# Recognition of an archaeal OB domain by a helical minibinder

The target is an OB domain-containing protein from Archaea.

Target sequence: MAEKNSEENSEEKTVFKRYPFQLAKVSDLSKETKNVAITGIVLSKDSEIQSFIIDDSTGKVNVITNNSTAFGTIEEGKVVRVLGKTWGEGEDIEIQSDLIQDFSKIDFNLYKKTI

Starting binder sequence: NLTEEEKLAVMRALLKILEIAYGNKNLKEAKKELKEAKKVIKKEGGNREEIVKILEEYVEEYVDDEENREYLKKIIKEILLSQ

Nothing here is measured in a laboratory: every structure and every effect on binding is a computed prediction.

## Helix 1 and the loop that follows it

Round 1 makes the substitutions M11Q and L15V, and predicted binding is sharply reduced. In the starting design, the binder's Met11 lies against the target's Ile106, Leu110, Tyr111 and Thr114, while its Leu15 meets the target's Leu23 and Tyr111. The variant cannot be placed with confidence. A polar amide and a shorter, branched side chain may suit this largely hydrophobic surface poorly, though either could be responsible. The starting design remains the current lead.

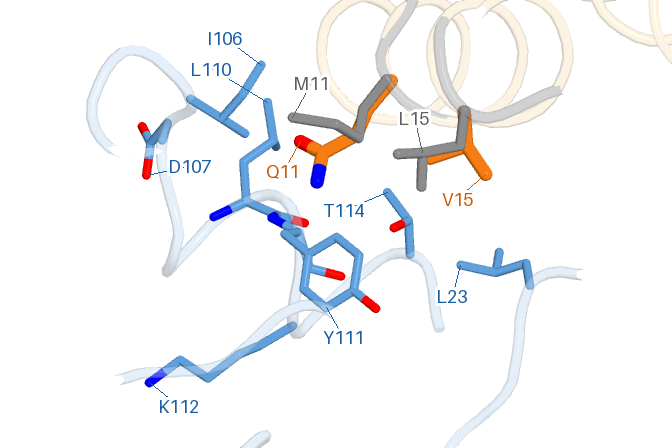
M11Q and L15V laid onto the earlier pose near the target's Leu23, Ile106, Leu110 and Tyr111, with old side chains gray, new ones orange and target residues blue. Dashes in these pictures mark polar contacts in a single prediction; only those that persist from model to model count as bonds in the text.

Round 2 pairs G23Q with E67T, and the modelled interaction gets weaker. The binder's Gly23, in the loop after helix 1, only grazes the target's Arg18 and Pro20; glutamine rests on the target's Pro20 and Phe21. The pose shifts, however, and the binder loses contacts from Leu15 to the target's Leu23 and from Leu18 to its Arg81, plus the hydrogen bond from Tyr22 to its Gln101. Binder position 67 makes no steady contact either way. Neither substitution is kept.

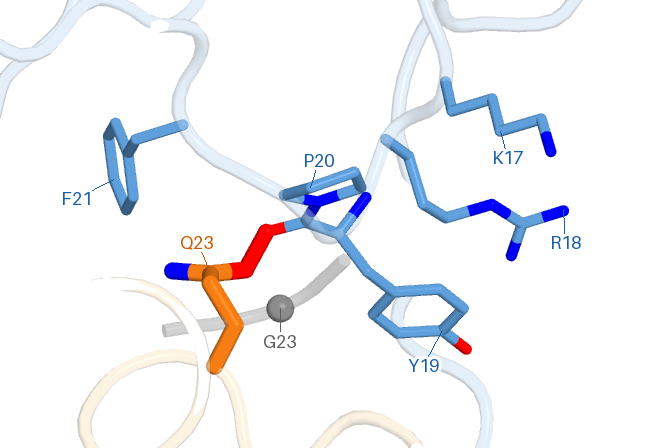
G23Q beside the target's Arg18, Pro20 and Phe21.

## Helices 3 and 4 and the edges of the site

In round 3, K74Y leaves predicted binding essentially unchanged. Neither lysine nor tyrosine at this position in binder helix 4 holds a contact with the target, so the new ring has no evident partner. The current lead stands.

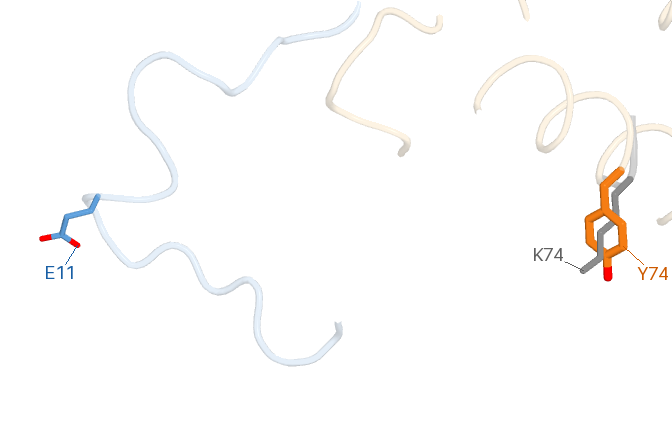
K74Y, with the target's Glu11.

Round 4 tests Y62F, and the modelled interaction is about as strong as before. Tyr62, in binder helix 3, lies against the target's Gln101, Asp102, Phe103 and Ile106. It hydrogen-bonds to the Asp102 backbone, and its own backbone bonds to Gln101. In a shifted pose, phenylalanine retains the interactions with Gln101 and Phe103 but gives up the others. The ring therefore seems to matter more than the hydroxyl. Tyrosine stays.

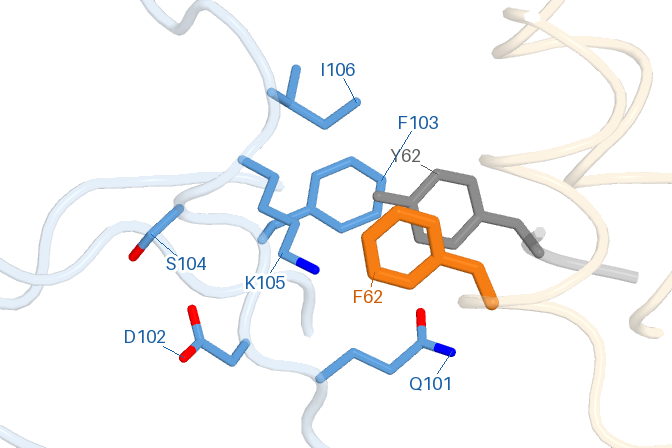
Y62F among the target's Gln101, Asp102, Phe103 and Ile106.

G23A, in round 5, is predicted to impair binding. Alanine merely brushes the target's Tyr19 and Phe21, and the pose moves. The binder's Tyr58 gains a hydrogen bond to the target's Lys105 backbone and its Tyr71 reaches the target's Phe16, but its Glu61 stops packing against Lys105. Together with round 2, this suggests that the loop needs glycine's small size or backbone freedom. Gly23 is retained.

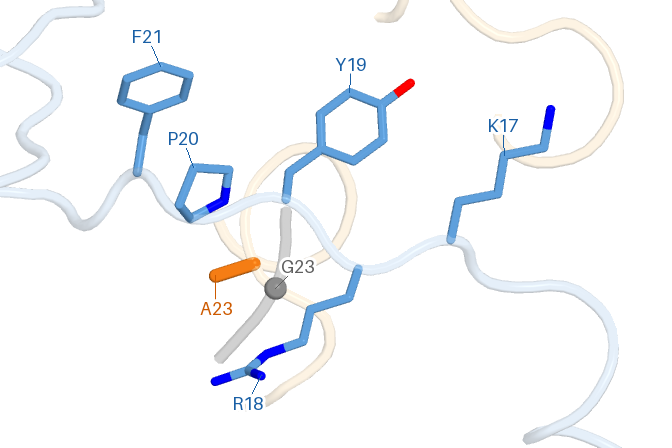
G23A next to the target's Tyr19, Pro20 and Phe21.

Round 6 combines K7R and L15S, both in helix 1, and predicted binding is reduced. The binder's Lys7 rests on the target's Leu110, which arginine scarcely reaches. Serine at binder position 15 still meets the target's Tyr111 but loses its Leu23. The hydrogen bond from the binder's Glu19 to the Leu23 backbone also disappears, although its Tyr22 picks up the target's Arg18. Serine may be too short to span the site, but the arginine could share the cost. Both are discarded.

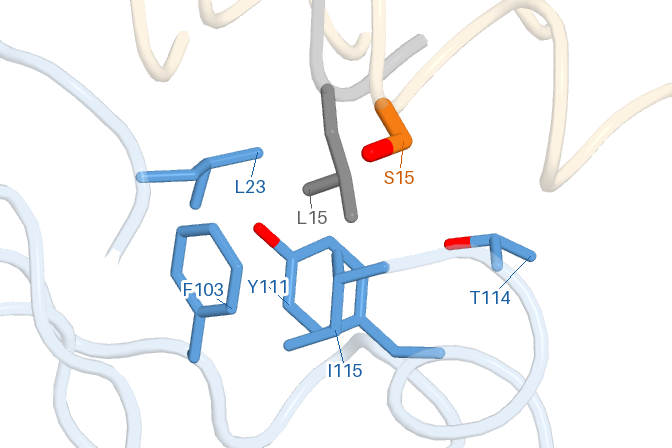
L15S with the target's Leu23, Tyr111 and Thr114.

Round 7 introduces E56S, and the modelled interaction gets stronger. This position in binder helix 3 has no steady target contact before or after, so the contacts do not explain the gain. Removing a negative charge could act indirectly, but that is conjecture. The variant becomes the current lead.

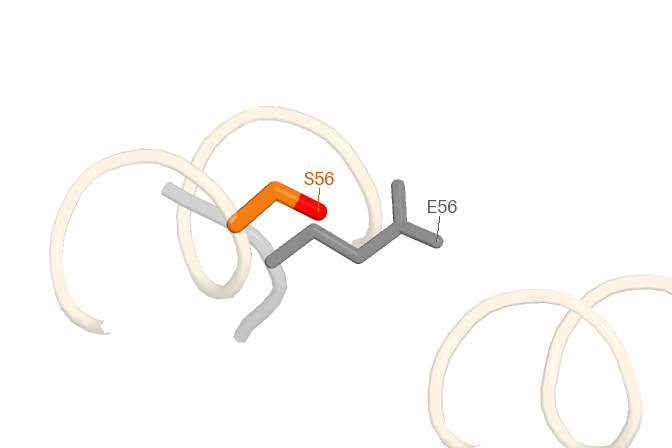
E56S, with no target residue close enough to be drawn.

In round 8, L15I and E67K are predicted to impair binding severely. At binder position 15, isoleucine keeps the target's Tyr111 and adds Thr114, but lets go of Leu23. The hydrogen bonds from the binder's Glu19 and Tyr22 to the target's Leu23 backbone and Gln101, respectively, are lost. At binder position 67, a faint contact with the target's Thr14 vanishes. Isoleucine, like valine, branches close to the backbone and may fit badly here, though the charge reversal is not tested separately. The current lead is unaltered.

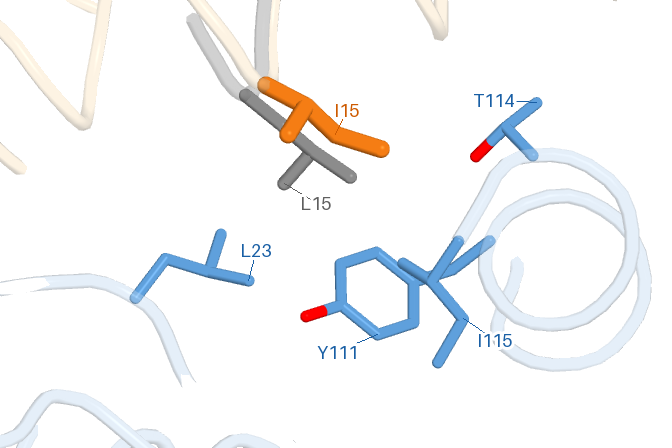
L15I near the target's Leu23, Tyr111 and Thr114.

## The aromatic side chains and their surroundings

Round 9 makes Y22L and Y58L, and the modelled interaction becomes much weaker. The binder's Tyr22 covers Leu83 and Leu99 on the target's strands and hydrogen-bonds to Gln101. Leucine preserves a backbone hydrogen bond with the target's Phe21, but packs against Phe21 and Leu23 instead. At binder position 58, firm contact with the target's Ile106 becomes marginal. The pose shifts, and helix 1 loses contacts with the target's Leu23 and Arg81. Leucine presumably lacks the reach of tyrosine at one or both sites, and the tyrosines stay.

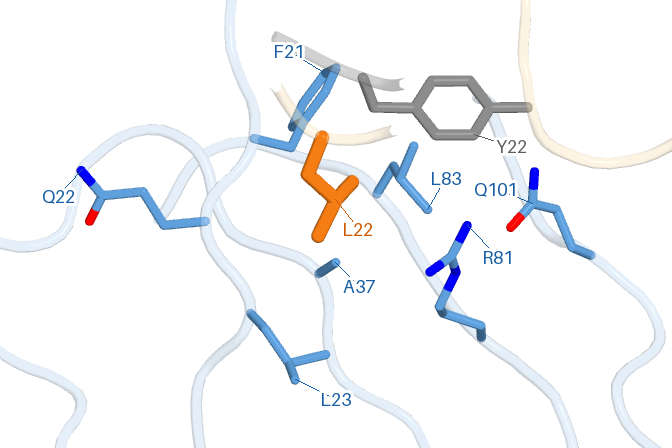
Y22L among the target's Phe21, Leu23, Leu83 and Gln101.

With A13V and Y71F in round 10, predicted binding is improved. Binder position 13 has no steady target contact as either residue. The binder's Tyr71 only skims the target's Glu11, and phenylalanine holds no steady contact in this model. The contacts leave the gain unexplained, and neither substitution can be credited alone. Both join E56S in the current lead.

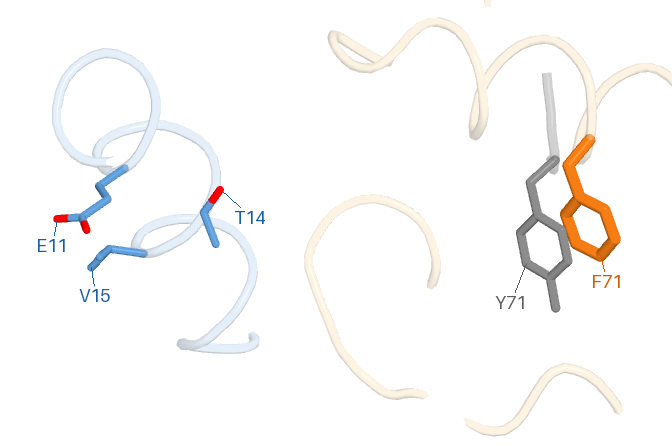
Y71F with the target's Glu11, Thr14 and Val15.

Round 11 tests Y62K, which greatly reduces predicted binding. In the current lead, the binder's Tyr62 sits against the target's Gln101 and Phe103 and hydrogen-bonds to the Asp102 backbone; with lysine, no reliable pose emerges. Since phenylalanine is tolerated here, the likely requirement is a broad, uncharged ring, which a flexible, charged chain cannot supply. The substitution is dropped.

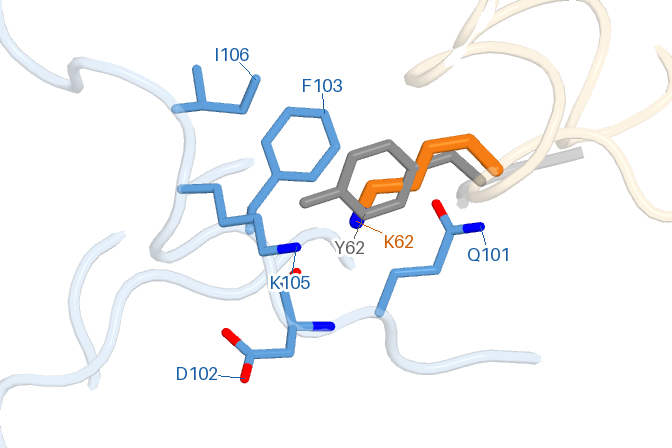
Y62K laid onto the earlier pose beside the target's Gln101, Asp102 and Phe103.

E19G and Y22V, in round 12, make the modelled interaction far weaker. The binder's Glu19 lies against the target's Leu23, whereas glycine only grazes Arg81. Valine at binder position 22 retains the target's Leu83 but loses Leu99 and the hydrogen bonds with Phe21 and Gln101. The binder's Leu18 exchanges packing on Arg81 for a backbone hydrogen bond, and its Tyr62 parts from Gln101. This again points to a need for tyrosine at 22, although glycine may also loosen helix 1. Neither is carried forward.

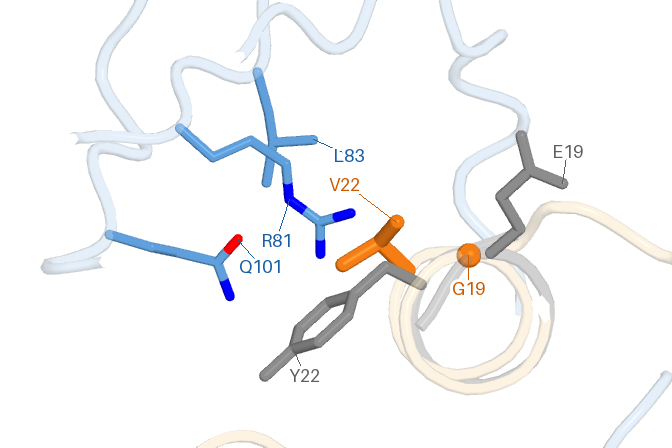
Y22V and E19G near the target's Arg81, Leu83 and Gln101, with the old binder laid onto the new pose.

Round 13 alters two binder loops with N24K and D64E, and predicted binding falls steeply. Asn24 lightly touches the target's Pro20, while lysine lies against its Glu12. Asp64 has no steady partner, while glutamate reaches the target's Leu99. The binder's Tyr22 adds packing on the target's Phe21, and its Leu8 loses the target's Lys113. A carboxylate beside leucine may be unfavorable, but the contacts do not clearly account for so large a drop. The current lead stands.

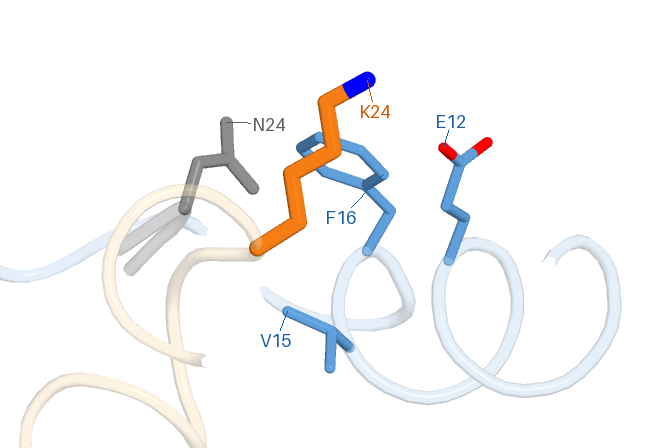
N24K with the target's Glu12, Val15 and Phe16, the old binder laid onto the new pose.

## The middle of helix 1 and the periphery

Round 14 brings L15Q and E19D, which are predicted to improve binding. In the current lead, the binder's Leu15 meets the target's Tyr111 and Thr114; glutamine holds both and also reaches Leu23, from which the shorter Asp19 largely withdraws. The binder's Leu14 gains the target's Tyr111, and its Tyr22 and Asp64 gain the target's Tyr19. Its Leu8 and Met11 lose the target's Leu110 and Thr114, respectively. Glutamine may bridge the site because it is long, neutral and unbranched near the backbone, though the gain belongs to the pair. Both enter the current lead.

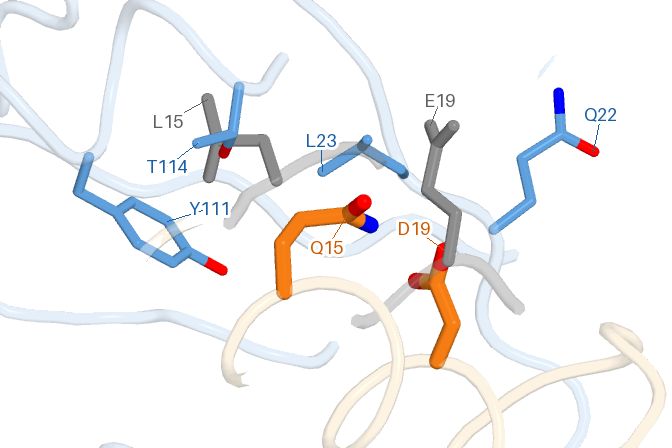
L15Q and E19D beside the target's Leu23, Tyr111 and Thr114.

In round 15, Q15R and L18I weaken the modelled interaction drastically. Arginine keeps the target's Tyr111 and Thr114 but trades Leu23 for Ile115. The binder's Leu18 sits on the target's Arg81 and Phe103, which isoleucine hardly reaches. Some contacts appear elsewhere, including the binder's Asp65 with the target's Lys17, but the binder's Leu14 leaves Tyr111 and its Tyr22 loses the backbone bond with the target's Phe21. Added charge at 15, altered branching at 18, or both may unseat the helix. The pair is set aside.

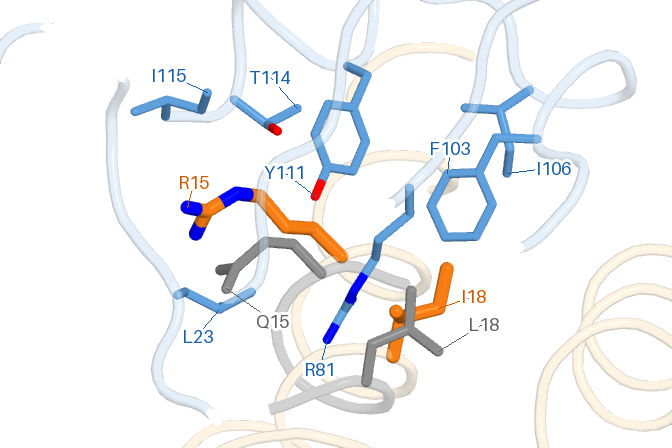
Q15R and L18I among the target's Leu23, Arg81, Phe103, Tyr111 and Ile115.

Round 16 tries I20L with K73F, and predicted binding holds roughly steady. Binder position 20 swaps the target's Val15 for the adjacent Phe16, one hydrophobic partner for another. Position 73 remains without a steady contact, and the binder's Asp64 stops packing on the target's Tyr19. This edge appears tolerant, and neither substitution is adopted.

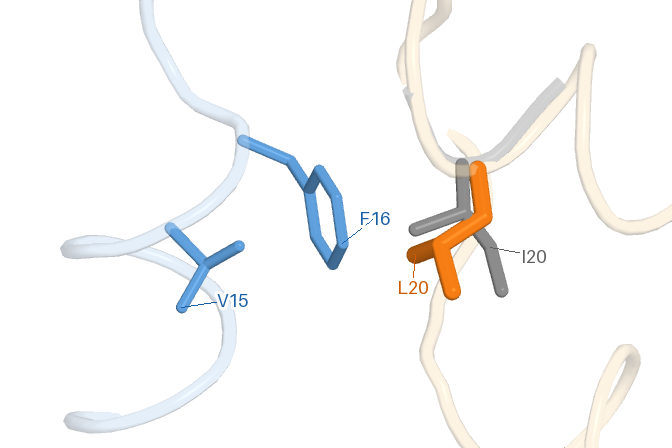
I20L against the target's Val15 and Phe16.

E57S, in round 17, makes no appreciable difference to predicted binding. Neither residue at this position in binder helix 3 steadily contacts the target. The same exchange helps at position 56, so removing negative charge is apparently not a general advantage. Glu57 stays.

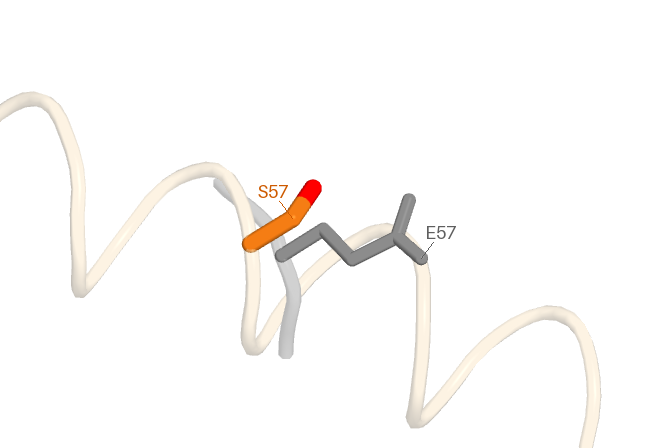
E57S, with no target residue near enough to be drawn.

## What the target wants from a binder

The best design is the lead from round 14, carrying A13V, L15Q, E19D, E56S and Y71F. Its modelled interface is confident, and its predicted binding is far stronger than that of the starting design.

Final binder sequence: NLTEEEKLAVMRVLQKILDIAYGNKNLKEAKKELKEAKKVIKKEGGNREEIVKILSEYVEEYVDDEENREFLKKIIKEILLSQ

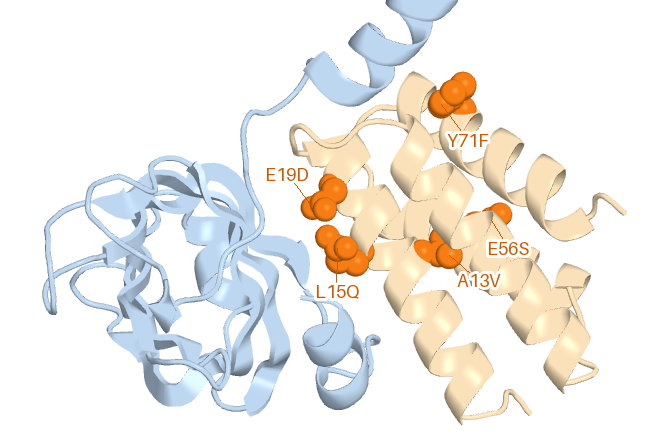
The whole final complex, with the target pale blue, the binder pale orange and side chains that differ from the start as orange spheres.

The predictions favor a helix 1 that lays hydrophobic side chains along the target: Met11 and Leu14 against the target's Ile106 and Tyr111, and Leu18 against its Arg81 and Phe103. At binder position 15 they favor glutamine, paired with Asp19, spanning the target's Leu23, Tyr111 and Thr114. Leucine is workable there, while valine, isoleucine, serine and arginine appear only in pairs with reduced predicted binding.

They also favor aromatic anchors. The binder's Tyr22 covers the target's Leu83 and Leu99 while hydrogen-bonding to Gln101, and binder position 62 takes tyrosine or phenylalanine against Gln101 and Phe103. Alongside, the binder's Tyr58 meets the target's Ile106 and its Glu61 forms a salt bridge with Lys105. Ser56, Val13 and Phe71 are worth keeping in the binder, with Phe71 resting on the target's Val15 in the final model, although their benefit is unexplained.

The clearest things to avoid, judged by single substitutions, are lysine at binder position 62 and even a small side chain in place of Gly23. The paired substitutions also argue against smaller aliphatic residues at 22 and branching near the backbone at 15 or 18.